Q: The target is putative ferrous iron transport protein A from Bdellovibrio: MNLHDMTIKSGQSVEITGFAGEDVLRERLHEMGLRVGSIITILGKAPFGGPLLIRFNTSFLALRKEEASCALVMLK

The starting binder is this nanobody, numbered sequentially along its chain: QLQLVESGGGLVQAGGSMRLSCAASGSISGSAFGWHRQAPGKQRELVAAIGGGIIYYDDSVKGRFTISRDNTKNTVYLQMNSLKVEDTAVYYCARGLISAGGRMYWGQGTQVTVSS

Folding the sequences together gives this model.
Amino acid sequence: MNLHDMTIKSGQSVEITGFAGEDVLRERLHEMGLRVGSIITILGKAPFGGPLLIRFNTSFLALRKEEASCALVMLK
Amino acid sequence: QLQLVESGGGLVQAGGSMRLSCAASGSISGSAFGWHRQAPGKQRELVAAIGGGIIYYDDSVKGRFTISRDNTKNTVYLQMNSLKVEDTAVYYCARGLISAGGRMYWGQGTQVTVSS
Repeated sequence: MNLHDMTIKSGQSVEITGFAGEDVLRERLHEMGLRVGSIITILGKAPFGGPLLIRFNTSFLALRKEEASCALVMLK
Repeated sequence: QLQLVESGGGLVQAGGSMRLSCAASGSISGSAFGWHRQAPGKQRELVAAIGGGIIYYDDSVKGRFTISRDNTKNTVYLQMNSLKVEDTAVYYCARGLISAGGRMYWGQGTQVTVSS
């Protein structure tokens, strides 16, 4: 299950279990500090395939569809 | 290269209102922005965020604070109503990490002090 396809409620936490997809996008997620084992909180998702807003540690970020699709996750 | 400058902080009585502004040195279209706060002896916490058609509020401020943005003025706002002593903190504006930029930008902070 990847972060984009997941049904999401605000406040829901997930764990990153892996990364997939293009090397450039995966490297960008790693540069932002996301790793296997990272716990992230979903702040919200825009409709119509729009961006996903997440929080981890003291950071927040908006992920576009292609970036969110690279993060494999499970519900916590 | 993006600079963020917060303003509007100061001293206010409990129950009062205050509006913070975050002026950006460049376009804010397509970006996500957030207001964080840090009270003495506590960790910095995300209070509100806006971006990608999403608005988020921490439970401690829901119904009292409103985040908004004006893309023509490159400014993000935080309207704070019904202020409590617990809202006393340094408030920071930040641009969140985004796919195009890859890095978070912070302002210098503005002090908000709520007296009882």

A: Every structure and outcome here comes from a computational prediction, not from an assay.

Q: Do the binder mutations Ala32→Val, Phe33→Thr and Gly96→Asp together help or hurt?

A: They hurt predicted binding. Ala32 in CDR1 rests against the target's Phe60, which Phe33 and CDR3's Gly96 only graze. The variant has no reliable bound pose. A charge beside that aromatic ring may be costly, but the three effects cannot be separated.

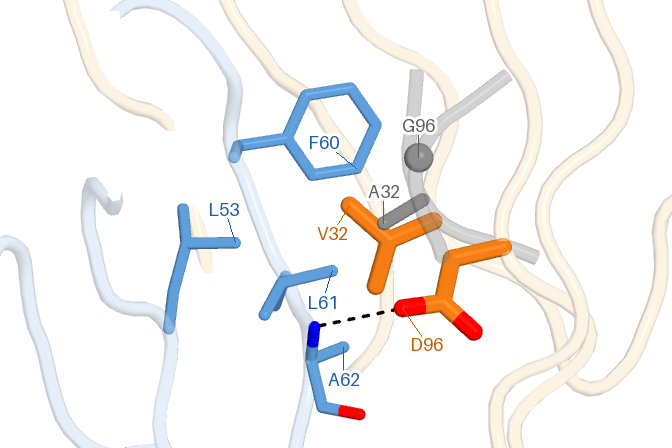
Ala32→Val and Gly96→Asp near target Leu53 and Phe60, with old side chains gray, new ones orange and target residues blue. Here and below, any dashes link polar atoms that lie close in one sampled model; some don't hold up in repeat predictions, and the text doesn't count them.

Q: Does the Ser99→Asp variant outperform the starting design at binding?

A: No, it is predicted to underperform. Ser99 in CDR3 hydrogen-bonds through its backbone to the target's Arg28. Aspartate might seem a natural partner for arginine, yet the binder's placement becomes uncertain, and the contacts do not explain why.

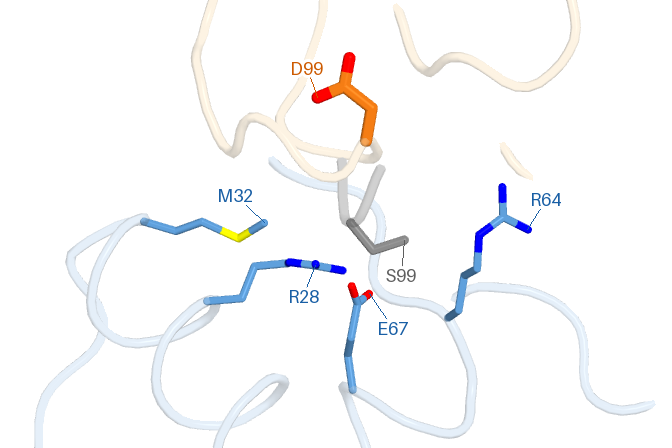
Ser99→Asp laid onto the earlier design's pose, near target Arg28, Met32, Arg64 and Glu67.

Q: How do Phe33→Met, Gly52→His and Ile54→His look for binding?

A: Poor; computed binding deteriorates, with no clear pose. Phe33 and Gly52 only brush the target, whereas Ile54 in CDR2 lies against its Gly44, Lys45, Ala46, Leu52 and Leu53. A more polar histidine could spoil that packing, though any of the three may contribute.

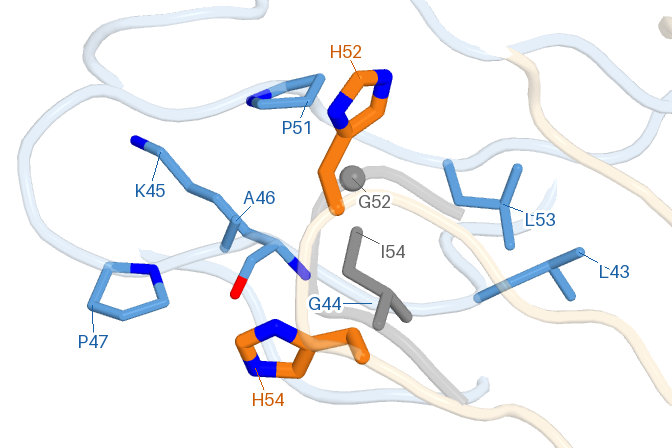
Ile54→His and Gly52→His laid onto the earlier design's pose, near target Gly44, Lys45, Ala46 and Pro51.

Q: Does Ala32→Met strengthen the binder's hold on the target?

A: No, modelled binding gets weaker. Alanine fits against the target's Phe60, while methionine leaves the complex poorly defined. The longer side chain may lack room.

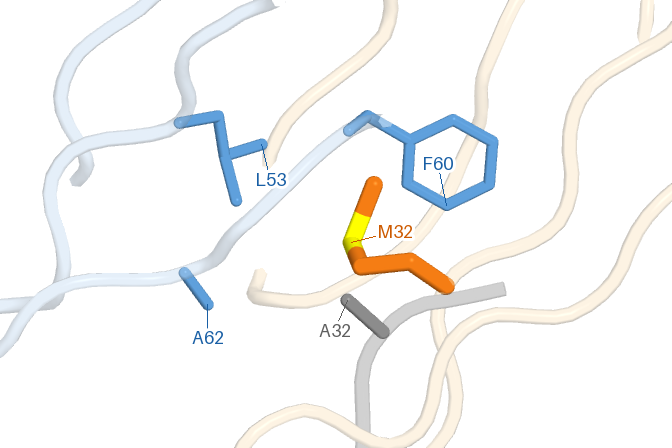
Ala32→Met beside target Leu53, Phe60 and Ala62.

Q: How would binding shift if the binder took on Gly96→Phe?

A: It is expected to weaken. Gly96 lightly touches the target's Phe60, and adding a ring yields no dependable pose. This spot may need glycine's small size or backbone freedom.

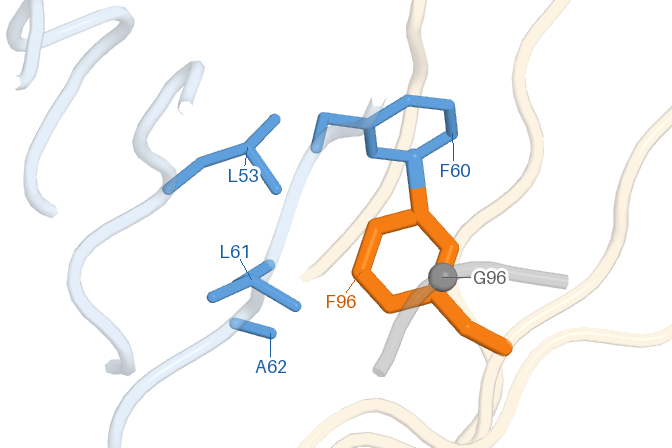
Gly96→Phe beside target Phe60, Leu61 and Ala62.

Q: Does Tyr56→Gln help or hurt?

A: It hurts in the prediction. Tyr56 in CDR2 leans on the target's Leu43 and hydrogen-bonds to its Arg55. Glutamine can also form hydrogen bonds, but no convincing complex emerges, which suggests that the ring matters.

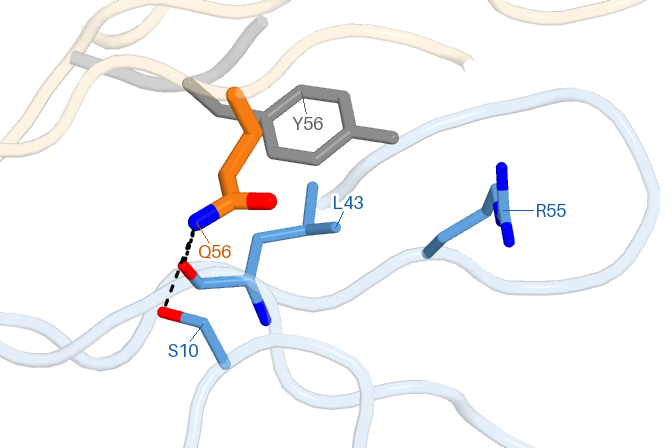
Tyr56→Gln near target Ser10, Leu43 and Arg55.

Q: Does a variant with Gly52→Val, Tyr56→Gln and Arg95→Trp outperform the starting design?

A: No, it underperforms in predicted binding and cannot be placed reliably. Gly52 skims the target's Ala46 and Pro51, and Arg95 its Phe60. Tyr56→Gln is already unfavorable alone, so this says little about the other two mutations.

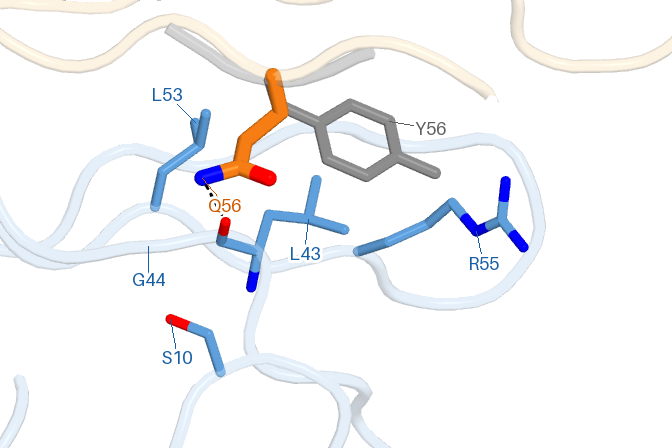
Tyr56→Gln in this variant, near target Leu43, Leu53 and Arg55.

Q: How does Arg95→Leu look for binding?

A: Poor; modelled binding declines. Arg95 in CDR3 has only marginal contact with the target's Phe60, yet leucine leaves the pose in doubt. That light contact does not account for the loss.

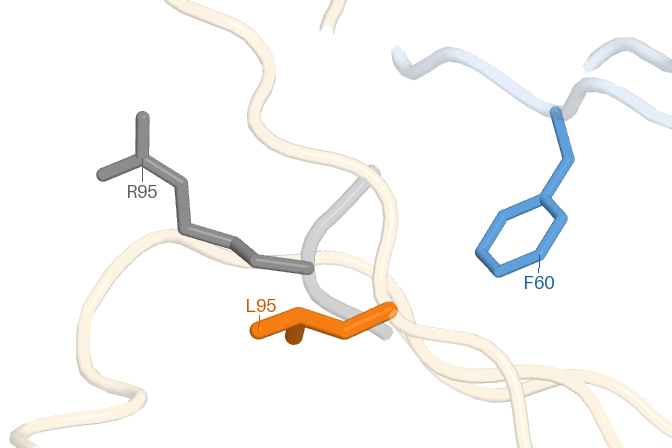
Arg95→Leu near target Phe60.

Q: Does Tyr56→Ile strengthen the binder's hold?

A: No, predicted binding gets weaker, and the start remains the best design so far. Tyrosine's contacts with the target's Leu43 and Arg55 give way to an uncertain pose. With both glutamine and isoleucine falling short, a broad aromatic surface seems useful here.

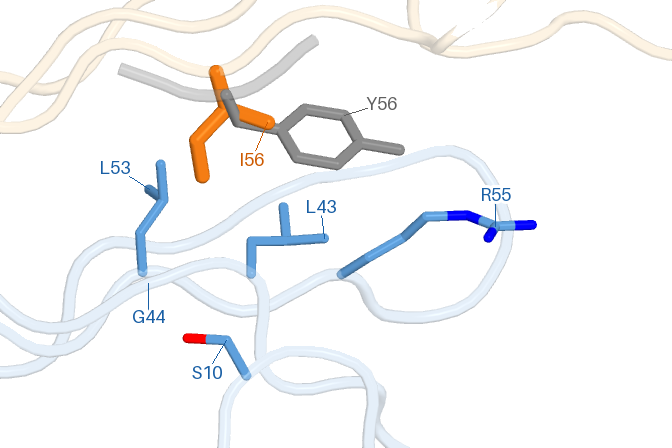
Tyr56→Ile near target Leu43, Leu53 and Arg55.

Q: How would binding shift with Gly52→Tyr?

A: It is predicted to strengthen, making this the best design so far. Glycine in CDR2 hardly reaches the target's Ala46 and Pro51, whereas tyrosine settles against its Pro51 and Ala62. Aromatic rings pack well against proline, so covering this nonpolar patch plausibly explains the gain.

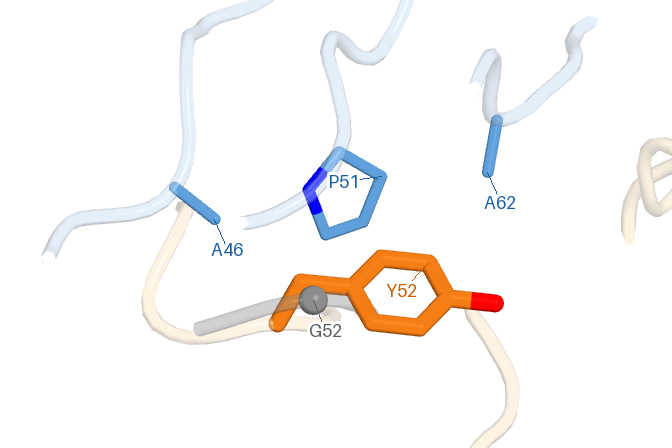
Gly52→Tyr beside target Ala46, Pro51 and Ala62.

Q: With Tyr52 in place, does Ala32→Pro help or hurt?

A: It helps computed binding and is carried forward. In this design Ala32 only grazes the target's Leu53 and Phe60, while proline packs against both. Its compact ring may fill a gap that methionine overfills, and may also steady CDR1.

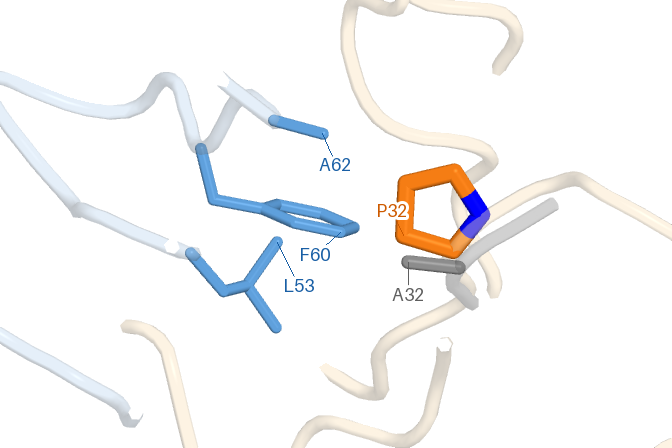
Ala32→Pro beside target Leu53, Phe60 and Ala62.

Q: Does the Gly96→Leu variant outperform the best design so far?

A: No, it is predicted to underperform. Where glycine just brushes the target's Phe60, leucine presses on Phe60, Leu61 and Ala62, and the pose shifts. The binder's framework gains hydrogen bonds to the target's Thr58 and Ser59, but binder Pro32, Leu46 and Ile54 lose their packing against target Phe60, Leu43 and Lys45, respectively. As with phenylalanine, bulk here appears to disturb the wider fit.

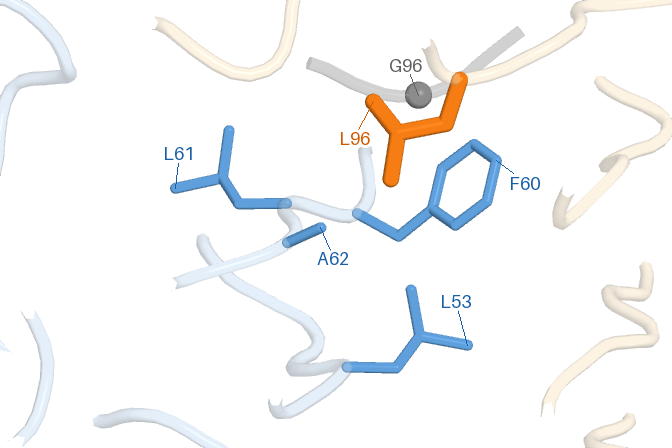
Gly96→Leu beside target Phe60, Leu61 and Ala62.

Q: How does Ala100→Pro look for binding?

A: Unremarkable, with predicted binding about the same, so alanine stays. Ala100 in CDR3 has no consistent target contact, while proline meets the target's Arg28. An added contact need not bring a gain.

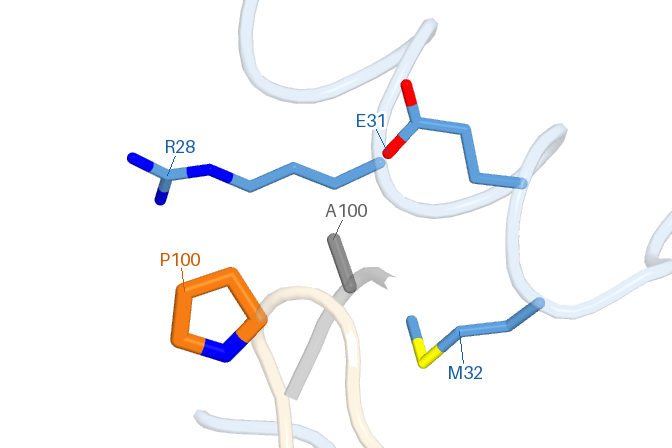
Ala100→Pro near target Arg28, Glu31 and Met32.

Q: Do Phe33→Met, Gly34→Arg and Asp58→Glu strengthen the binder's hold?

A: No, modelled binding gets far weaker, with no trustworthy pose. Phe33 and Gly34 in CDR1 lie at the edge of the target's Phe60, and Asp58 in CDR2 makes no lasting contact. A large, charged arginine could crowd that ring, though this variant does not isolate it.

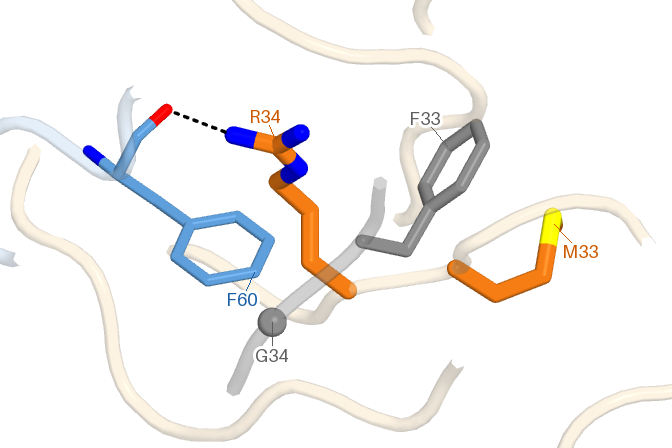
Gly34→Arg and Phe33→Met near target Phe60.

Q: How would binding shift with Tyr52→Ile, Tyr56→Trp and Leu97→Ile?

A: It is expected to strengthen, and all three enter the best design so far. Trp56 lies against the target's Leu43 and Arg55, where Tyr56 in the preceding design engages only Leu43. Ile97 in CDR3 keeps leucine's backbone hydrogen bonds to the target's Phe60 and Ala62 and its contact with Leu61, and also reaches the target's Met32. Ile52, however, trades tyrosine's packing for a light touch on target Ala46 and Pro51. Elsewhere, binder Ala94 gains contact with target Phe60, while binder Leu46 loses target Leu43. No single mutation can take the credit.

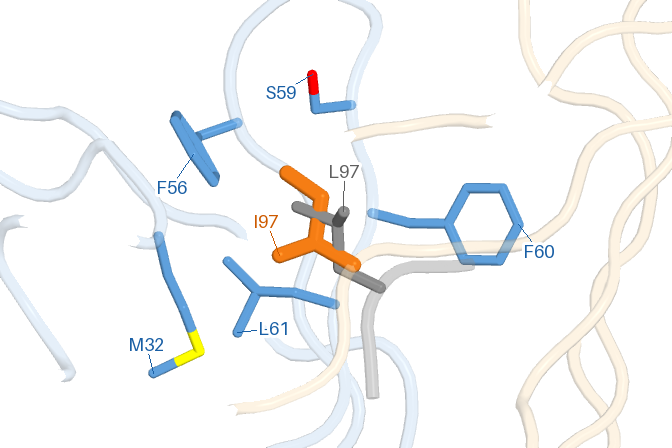
Leu97→Ile among target Met32, Phe56, Phe60 and Leu61.

Q: Does Ala94→His help or hurt?

A: It hurts predicted binding badly. Ala94 in CDR3 sits against the target's Phe60. Histidine touches both Ser59 and Phe60, but the binder's Met104 loses its own contact with Phe60. The larger, more polar side chain probably disrupts the packing around that ring.

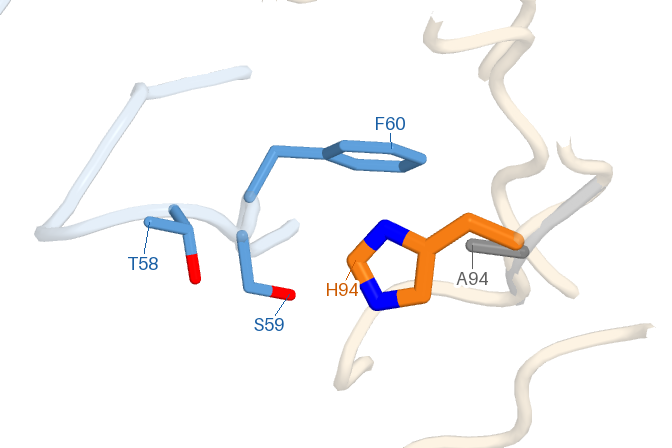
Ala94→His beside target Thr58, Ser59 and Phe60.

Q: Does the Gly53→Ile variant outperform the best design so far?

A: No, it underperforms in computed binding. Isoleucine packs against the target's Ala46 and Pro47, which glycine scarcely reaches, so the contacts do not explain the loss. CDR2 may need glycine's flexibility here.

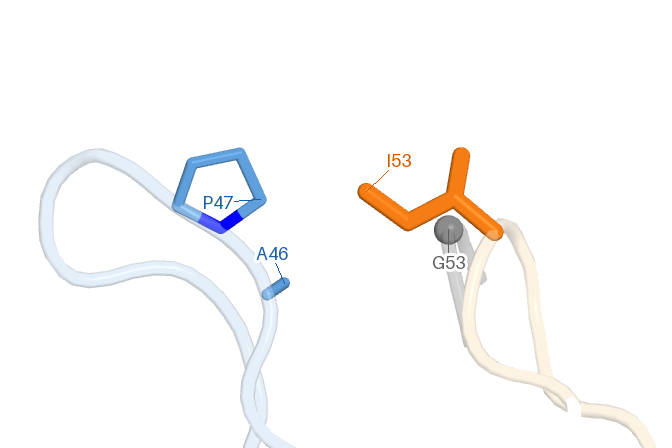
Gly53→Ile beside target Ala46 and Pro47.

Q: How does Gly34→Asn look for binding?

A: Very poor; predicted binding deteriorates sharply. Gly34 is just within reach of the target's Phe60, and asparagine leaves no well-defined complex. Together with the variant carrying arginine here, this suggests there is little room for a side chain.

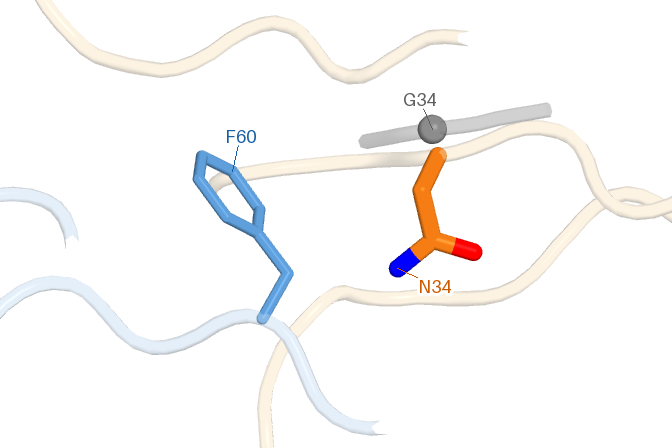
Gly34→Asn near target Phe60.

Q: Does Ile52→Tyr strengthen the binder's hold?

A: Yes, it strengthens modelled binding and is kept. Isoleucine's glancing contacts give way to packing against the target's Pro51 and Ala62, although binder Ala94 loses its packing against target Phe60. This suggests that the earlier triple variant gains from Trp56, Ile97 or both, despite Ile52.

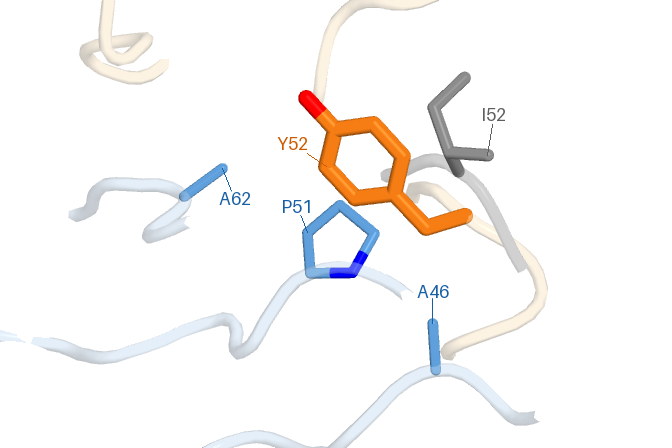
Ile52→Tyr beside target Ala46, Pro51 and Ala62.

Q: Which design is best overall?

A: The one carrying Ala32→Pro, Gly52→Tyr, Tyr56→Trp and Leu97→Ile. It is predicted to bind far better than the start, with a confidently modelled interface. Its sequence is: QLQLVESGGGLVQAGGSMRLSCAASGSISGSPFGWHRQAPGKQRELVAAIGYGIIWYDDSVKGRFTISRDNTKNTVYLQMNSLKVEDTAVYYCARGIISAGGRMYWGQGTQVTVSS

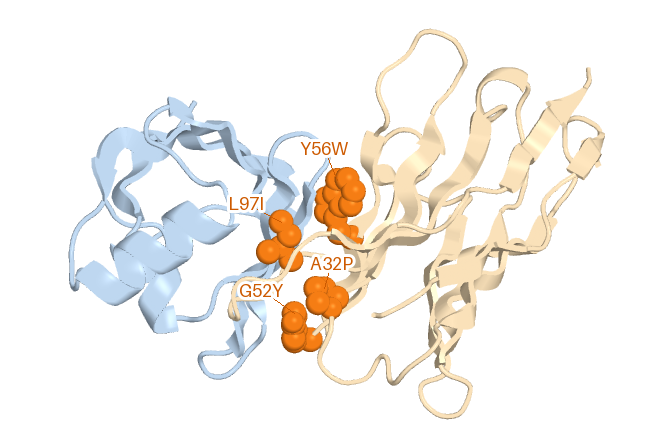
The final complex, with the target pale blue, the binder pale orange and side chains that differ from the start as orange spheres.

Q: What does this target want from a binder?

A: The predictions favor a close, largely nonpolar fit around the target's Phe60, which sits on a strand. The binder surrounds it with compact Pro32, Met104 and the framework residues His36 and Leu46, with His36 also hydrogen-bonding to the backbone of target Thr58. An aliphatic residue at binder position 97 pairs backbone to backbone with target Phe60 and Ala62, and as isoleucine it covers target Met32 and Leu61.

In CDR2, they favor tyrosine at 52 against target Pro51 and Ala62, and an aromatic ring at 56 against target Leu43 and Arg55. Hydrophobic Ile54 stays between them, lying across target Gly44, Lys45, Ala46 and Leu53.

They disfavor replacing the binder's glycines at 34, 53 and 96, a long side chain at 32, histidine at 94, leucine at 95, aspartate at 99 and losing the ring at 56. Added bulk seems to pay where it covers open target surface, and to cost where it crowds the fit around Phe60.